Reading a protein interface, one edit at a time

The target is a DUF7344 domain-containing protein from Haloarculaceae, a family of salt-loving archaea; the sequence shown may be one domain of it. The binder is a minibinder of 86 residues. No laboratory measurement supports anything below: the structures and the binding outcomes alike are computed.

Target sequence: MTQIHSDTDGTLVGAVELTDSDRHRLLTDERRRIALDVLSDRPGPVHLDELATEVATRESDTAMADPSAVERAAIALHHNHLPRLAASDIVEYDPETRQVH

Starting binder sequence: SKEAEELAEDIVGYLDKPLDEAEDFFERVYDLKKRNPEALKLVKERLEKNIGGLSEEEIRERLKKNGYPEYVIEEFMELVKEIFSL

Computed backbone of the complex, before any changes:
Amino acid sequence: MTQIHSDTDGTLVGAVELTDSDRHRLLTDERRRIALDVLSDRPGPVHLDELATEVATRESDTAMADPSAVERAAIALHHNHLPRLAASDIVEYDPETRQVH
Amino acid sequence: SKEAEELAEDIVGYLDKPLDEAEDFFERVYDLKKRNPEALKLVKERLEKNIGGLSEEEIRERLKKNGYPEYVIEEFMELVKEIFSL
Repeated sequence: MTQIHSDTDGTLVGAVELTDSDRHRLLTDERRRIALDVLSDRPGPVHLDELATEVATRESDTAMADPSAVERAAIALHHNHLPRLAASDIVEYDPETRQVH
Repeated sequence: SKEAEELAEDIVGYLDKPLDEAEDFFERVYDLKKRNPEALKLVKERLEKNIGGLSEEEIRERLKKNGYPEYVIEEFMELVKEIFSL
């Protein structure tokens, strides 16, 4: 049974189980950070699929992420992280071509 | 099926506020479509209770107020209409 709170954003814990919803939020915050790191390592435009692959790979800490993890990362990047980063003028994102600058 | 109903019930809890947390809506619904599309009928029933009384304009305005750009709003509306057509 989960006992995780809903009111703090930095919950780190070995002793407390997280709900599925809490895991989603923690992963979402980490994904944005990882995505920015990936983009900073790349000099040219990056397609969403390439970005999602690298993000998912880094989240799994393996040489290659499975396709489901890549798809989930792509969904989160396209609908959440890239729009928010673009609204803050940190990146440029074209949802028609799915290119990130 | 019984398995589909259990999967949909697990996801419905994450759909309590789809207009406030649209990214959770996208991730959960797309995952469900891939794993067990039959269960979308159960999501439809719960989604109708949560947003079925809102007009399309009201939904769009709330998503816009919550910071989602137009292409995300359009994709949300397309997915909701797909679910409601089931």

The target site is mostly helical. It includes E71, R72, I75 and A76, then H78, H79 and N80, then P83 and R84, with Y93 on a strand and P95 in a loop nearby. It therefore mixes charged, nonpolar and histidine surfaces. The starting binder meets it with a loop around positions 19 to 24, with helix 2, and with helix 5.

An edit such as Y30F replaces the binder's Y30 with F. Each round tests its edits on the baseline, the best design so far, and a design predicted to bind better becomes the new baseline.

Problem: The first round makes two edits to the binder, D20E in the loop before helix 2 and Y30F on helix 2. One lengthens an acidic side chain; the other removes a hydroxyl from an aromatic ring. What happens to predicted binding?

Solution: The pair is a better predicted binder and becomes the baseline. Before, D20 has no steady target contact, while Y30 packs against the target's I75. Now E20 makes a hydrogen bond through its backbone to R84, and F30 packs against E71 and R72 as well as I75. A fully nonpolar ring probably suits I75, though the round cannot divide the credit between the edits.

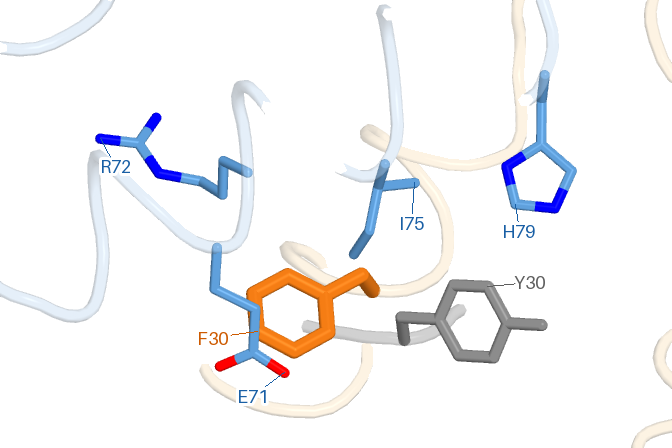
Close-up of Y30F, with the old side chain gray, the new one orange and the target's E71, R72, I75 and H79 blue. Only one of the repeated predictions is pictured each time, with dashes for its possible hydrogen bonds; the text follows the consensus of the predictions, so the two can differ.

Problem: Now the binder takes E20W in the loop and F30K on helix 2. Does a large ring at one position and a positive charge at the other help?

Solution: Predicted affinity is lower, so the baseline stays. W20 keeps the backbone hydrogen bond to R84 and adds packing against that residue. K30 gains a salt bridge with E71 and still touches I75, but F30's contact with R72 is gone. One possible reason is that a charged side chain suits nonpolar I75 less well than a ring does. The two edits are not separated.

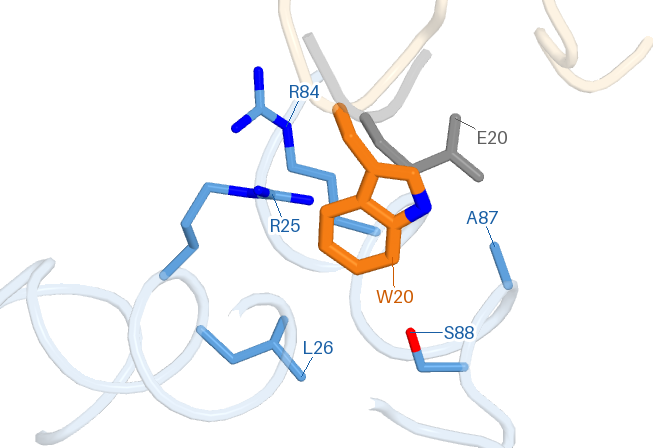
Close-up of E20W, with the target's R25, L26, R84, A87 and S88.

Problem: Next come L19R in the loop and F26P on helix 2. How does the design respond to a positive charge at 19 and a proline at 26?

Solution: The predicted effect is strongly negative, and the baseline is kept. In it, L19 packs against P83 and R84 and makes a backbone hydrogen bond to R84, while F26 packs against H79. With the edits, the model offers no reliable placement for either new residue. R19 would bring a positive charge towards R84, also positive, which may contribute, but F26P could matter just as much.

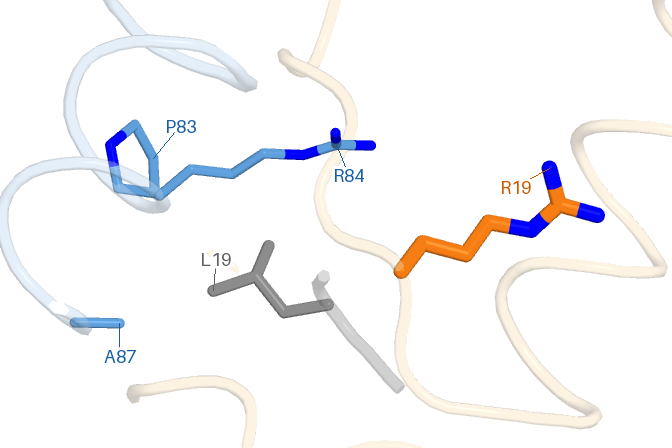
Close-up of L19R, laid onto the earlier design's pose, with the target's P83, R84 and A87.

Problem: A single edit follows, E75W on helix 5. Can a broad aromatic side chain take the place of an acidic one here?

Solution: This variant scores far below the baseline, which is unchanged. E75 hydrogen-bonds to the target's H78 and H79 and packs against H79. W75 cannot be placed with confidence, so no new contacts can be read from the model. The likely difficulty is that tryptophan lacks the acidic group that serves this pair of histidines.

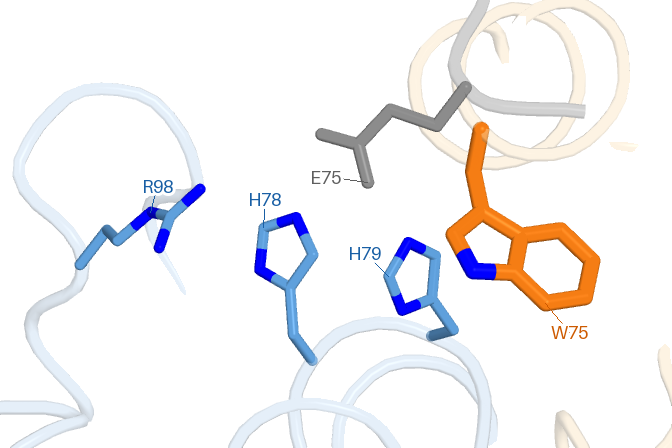
Close-up of E75W, laid onto the earlier design's pose, with the target's H78, H79 and R98.

Problem: The loop position 19 returns, this time with L19M alone. Both side chains are nonpolar, but methionine is unbranched and more flexible. Does that matter?

Solution: L19M is predicted to improve binding, and it joins the baseline. M19 keeps everything L19 had: packing against P83 and R84, and the backbone hydrogen bond to R84. Nearby, the binder's E23 gains a hydrogen bond to the backbone of R25. That addition may help, but the contacts at 19 itself do not explain the gain.

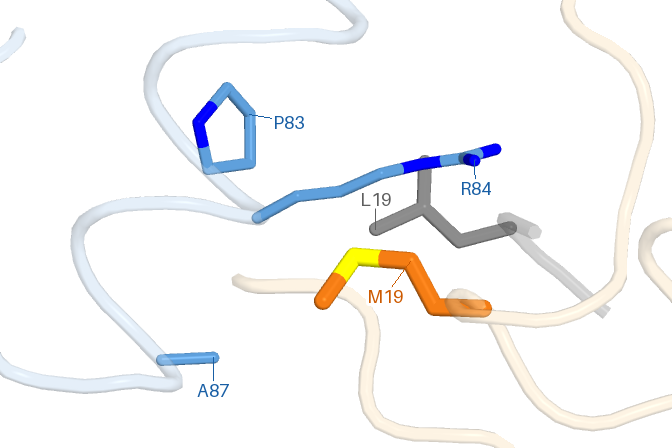
Close-up of L19M, with the target's P83, R84 and A87.

Problem: Two edits arrive together, D10N on helix 1 and E75D on helix 5. The first removes a negative charge; the second keeps the charge on a shorter side chain. What is the combined effect?

Solution: The design scores above the baseline and replaces it, carrying both edits forward. The contact list, however, gets shorter. D10 had a hydrogen bond to S21, and N10 has no steady contact. D75 keeps the hydrogen bond and packing with H79 but loses the hydrogen bond to H78. Contacts from E23 to R25 and from R28 to H24 also disappear. The contacts do not explain this gain, and neither edit can claim it alone.

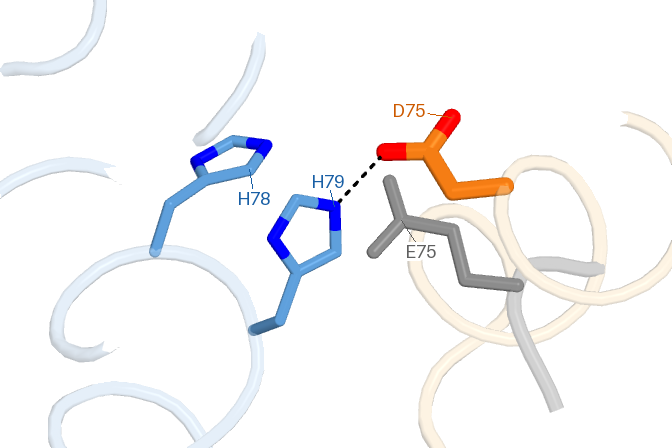
Close-up of E75D, with the target's H78 and H79.

Problem: What if helix 2 takes F30K while helix 5 takes D75E, restoring the longer acid?

Solution: The result is a far poorer predicted binder, and the baseline holds. E75 regains its hydrogen bond to H78 while keeping H79. K30 forms a salt bridge with E71 and still packs against I75, yet E27 loses its packing against A76. More polar contacts do not bring better predicted binding here. Placing a charge beside I75 may be part of the cost, but the edits were made together.

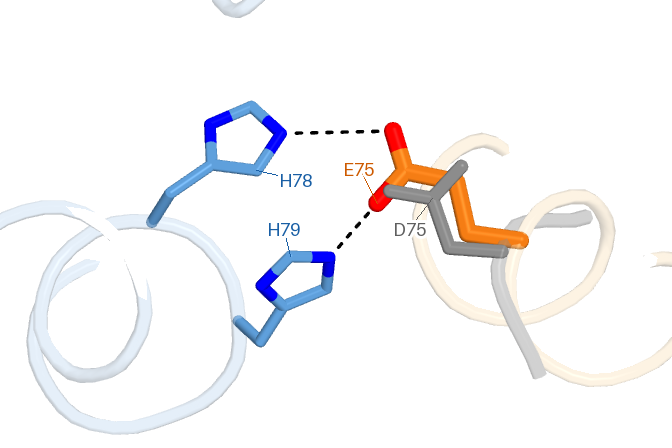
Close-up of D75E, with the target's H78 and H79.

Problem: This round pairs F26L on helix 2 with Y71M on helix 5, so two aromatic rings give way to flexible nonpolar chains. Is being nonpolar enough?

Solution: The pair is predicted to impair binding badly, and it is not kept. F26 packs against H79, while L26 makes only slight contact with it. Y71 hydrogen-bonds to the backbone of H78 and packs against H78, Y93 and P95; M71 keeps Y93 and P95, adds P83, and loses H78. The whole pose shifts too, costing M19 its contacts with P83 and R84, although E23 gains a salt bridge with R84. Methionine cannot supply tyrosine's side-chain hydrogen bond, a plausible part of the loss.

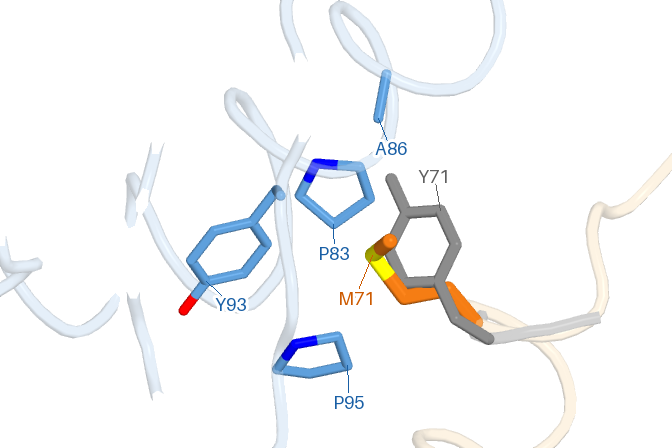
Close-up of Y71M, with the old binder laid onto the new pose and the target's P83, A86, Y93 and P95.

Problem: Suppose position 71 stays aromatic but grows, through Y71W, while the loop takes E20A. Does the larger ring serve as well as tyrosine?

Solution: Predicted affinity is much lower, and the baseline remains. W71 packs against H78, Y93 and P95 as before and adds P83, but the hydrogen bond to the backbone of H78 is lost. That loss may outweigh the extra packing. At position 20, a faint contact with D22, R25 and R84 shrinks to a faint contact with R84, so E20A may also play a part.

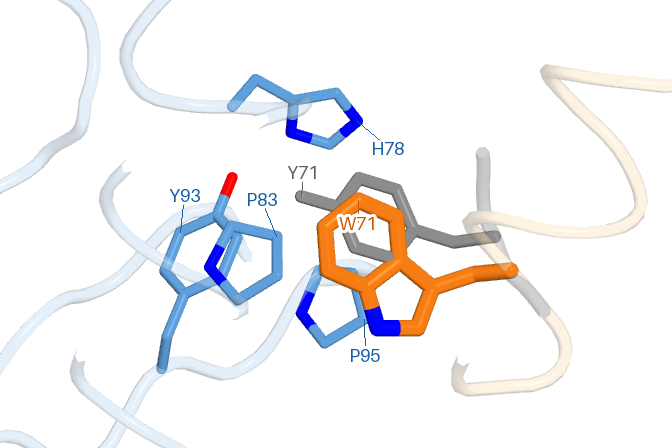
Close-up of Y71W, with the target's H78, P83, Y93 and P95.

Problem: E20Y in the loop comes with F30Q on helix 2. One edit adds a ring and the other removes one. Where does the balance fall?

Solution: The balance is negative: the design scores below the baseline, which stays. Y20 touches R84 only lightly, no more than E20 did. Q30 still packs against I75 but gives up E71. Glutamine's polar side chain is probably a weaker partner for I75 than phenylalanine's ring, though E20Y is not ruled out as a cause.

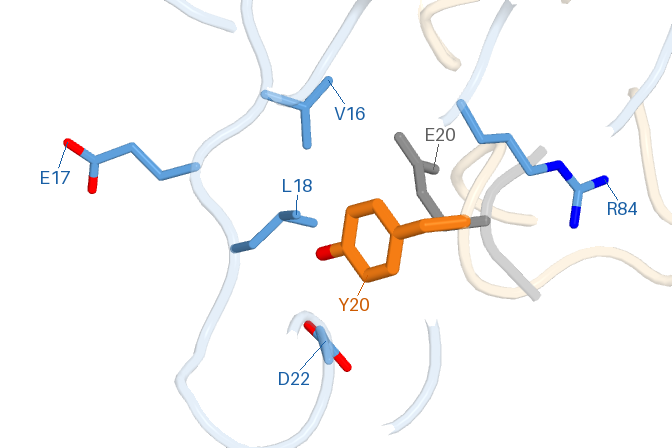
Close-up of E20Y, with the target's V16, E17, L18, D22 and R84.

Problem: Now K34E reverses a charge on helix 2, and D75E lengthens the acid on helix 5. How does the interface take it?

Solution: Badly, according to the prediction: the pair is a far poorer binder, and the baseline is unchanged. K34 has only a light contact with E71, but E34 sets a negative charge close to that negative residue. Repulsion between them is a likely contributor. E75 again gains the hydrogen bond to H78, and again this does not rescue the design.

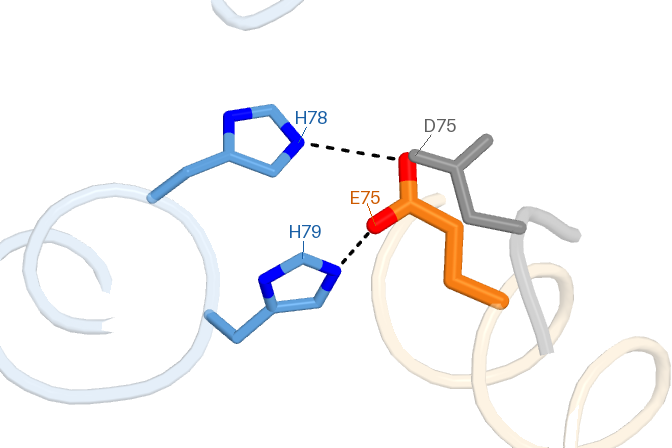
Close-up of D75E, with the target's H78 and H79.

Problem: What follows from M19L, which restores the starting residue in the loop, together with F30Q on helix 2?

Solution: The predicted effect is strongly negative, and neither edit is adopted. L19 still packs against P83 and R84 but no longer makes the backbone hydrogen bond to R84. Q30 only grazes I75 and loses E71. Y14 gains a hydrogen bond to N80. Losing nonpolar contact at 30 may matter, but the round leaves each edit's share open.

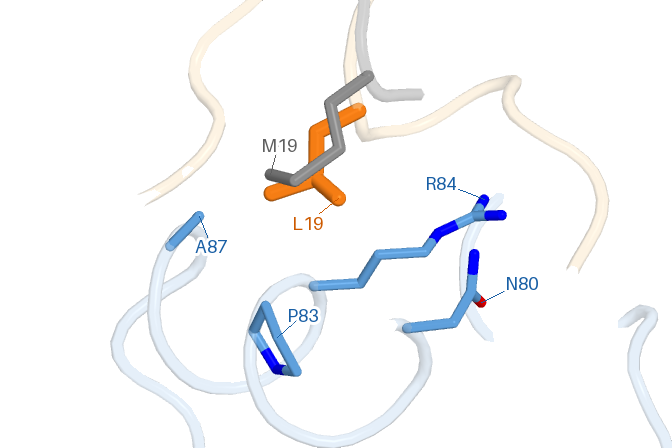
Close-up of M19L, with the target's N80, P83, R84 and A87.

Problem: F26N is tried by itself on helix 2, trading a ring for a small polar side chain. Does position 26 tolerate it?

Solution: F26N is a poorer predicted binder, so F26 stays. N26 still packs against H79, while E27 next door loses its packing against A76. Asparagine offers less nonpolar surface than phenylalanine, which may account for some of the drop.

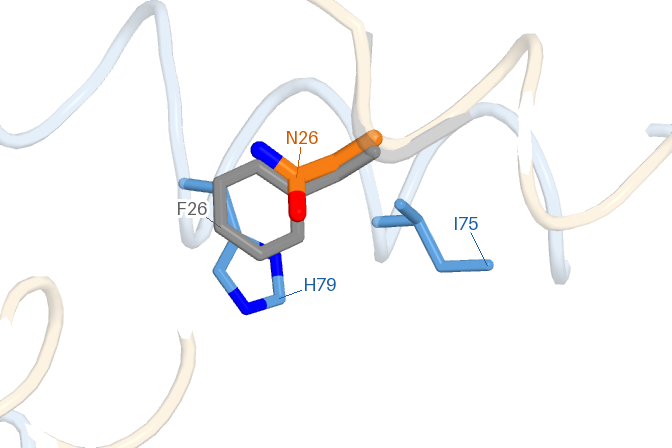
Close-up of F26N, with the target's I75 and H79.

Problem: M19P, again a single edit, puts a compact, rigid residue in the loop. Can it do methionine's job?

Solution: Predicted affinity falls, and M19 is retained. P19 keeps the backbone hydrogen bond to R84 but loses the packing against P83 and R84, and the binder's P69 also loses P83. Proline's shorter side chain probably cannot cover the same surface.

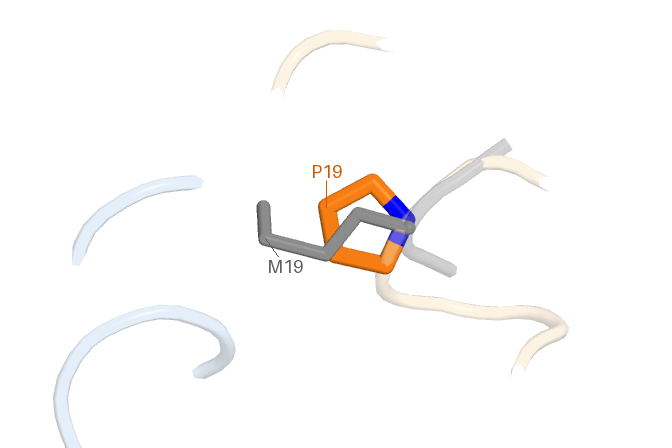
Close-up of M19P, with the old binder laid onto the new pose and no target residue close enough to be drawn.

Problem: The loop takes E20W once more, now with F30Y on helix 2, which brings back the hydroxyl. Do two aromatic residues work together here?

Solution: They do not in this prediction; the design scores below the baseline and is set aside. W20 finds new packing against the target's L26 and S88. Y30 keeps I75 but loses E71. The added hydroxyl may suit this spot less well than a plain ring, but W20 is an equally open suspect.

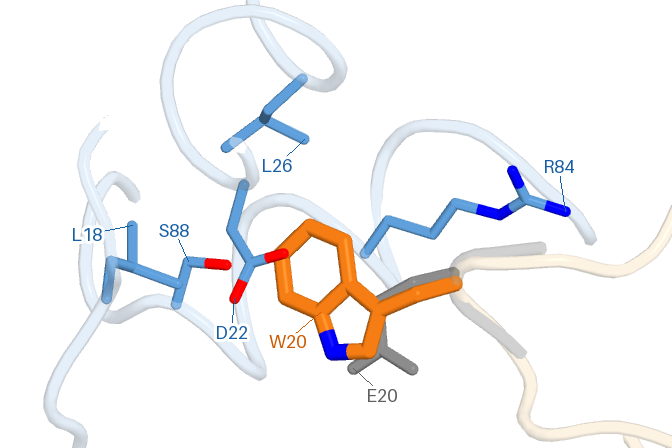
Close-up of E20W, with the target's L18, D22, L26, R84 and S88.

Problem: Two lysines replace two rings: F30K on helix 2 and Y71K on helix 5. What does the extra positive charge do?

Solution: It accompanies a large drop in predicted affinity, and the baseline stands. Neither lysine has a trustworthy modelled position, so the contacts of F30 with E71 and I75, and of Y71 with H78, Y93 and P95, have no clear replacement. Lysine has no aromatic ring to offer Y93 and P95, one likely weakness.

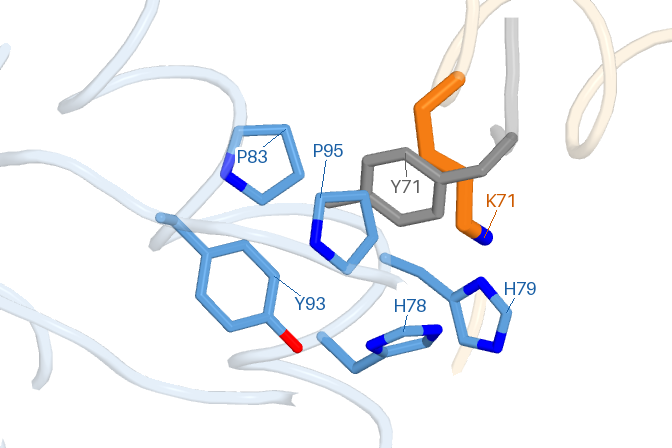
Close-up of Y71K, with the target's H78, H79, P83, Y93 and P95.

Problem: F26Y, alone on helix 2, keeps the ring and adds a hydroxyl. Is so small a change noticed?

Solution: Yes: it is predicted to impair binding greatly, and F26 remains. Y26 still packs against H79, while E27 loses A76, just as with F26N. The extra polar group may be unwelcome, but the contacts do not explain why tyrosine fares worse than asparagine.

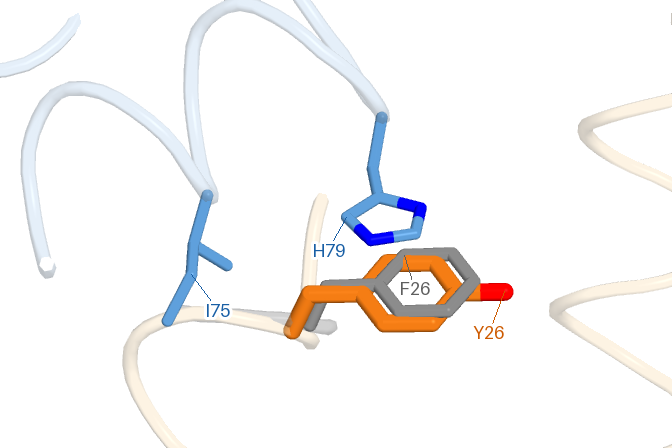
Close-up of F26Y, with the old binder laid onto the new pose and the target's I75 and H79.

Problem: Finally, D24L in the loop swaps an acid for a nonpolar side chain, alongside Y71K on helix 5. Does the interface accept them?

Solution: The combination is a far poorer predicted binder, and the baseline is kept. D24 packs against N80 and Y71 against H78, Y93 and P95, but neither replacement has a dependable modelled position. Losing tyrosine's ring again offers a likely reason, while the effect of D24L stays unknown.

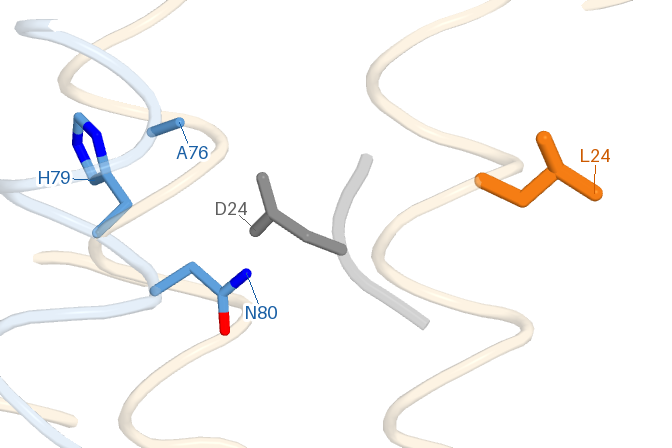
Close-up of D24L, laid onto the earlier design's pose, with the target's A76, H79 and N80.

The overall best is therefore the design carrying D10N, L19M, D20E, Y30F and E75D. It is predicted to bind far better than the start.

Final binder sequence: SKEAEELAENIVGYLDKPMEEAEDFFERVFDLKKRNPEALKLVKERLEKNIGGLSEEEIRERLKKNGYPEYVIEDFMELVKEIFSL

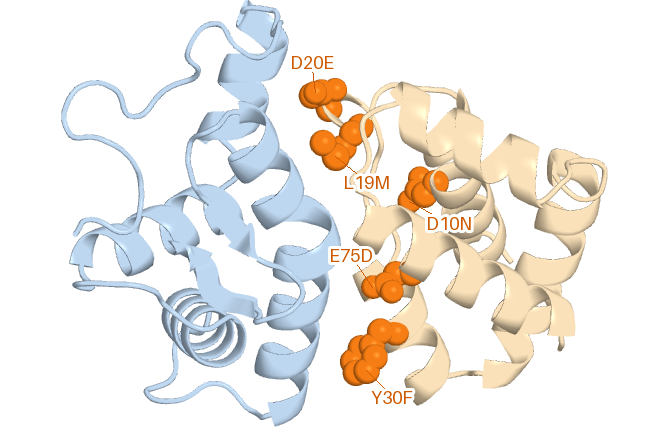
The whole final complex, with the target pale blue, the binder pale orange and the side chains that differ from the start as orange spheres.

What does this target want from a binder? The predictions favor a flexible nonpolar residue at 19, where M19 covers P83 and R84; proline does worse there on its own. They favor phenylalanine at 26, against H79, since asparagine and tyrosine each do worse alone. At 30, phenylalanine beside E71 and I75 looks best, and designs with lysine, glutamine or tyrosine there all fall short, though always with a second edit present.

At 71, tyrosine combines packing on H78, Y93 and P95 with a hydrogen bond to the backbone of H78. Every design replacing it does far worse, again with a partner edit each time. At 75, an acid suits the histidines and tryptophan does not; aspartate appears in the best design, but its advantage over glutamate is never isolated. E27 supports the site through a salt bridge with R31 and packing on R72 and A76.

The predictions advise against a negative charge facing E71, and against trading the rings at 30 and 71 for charged side chains. They also warn against counting contacts: several designs gain a salt bridge, a hydrogen bond or more packing and are still predicted to bind less well.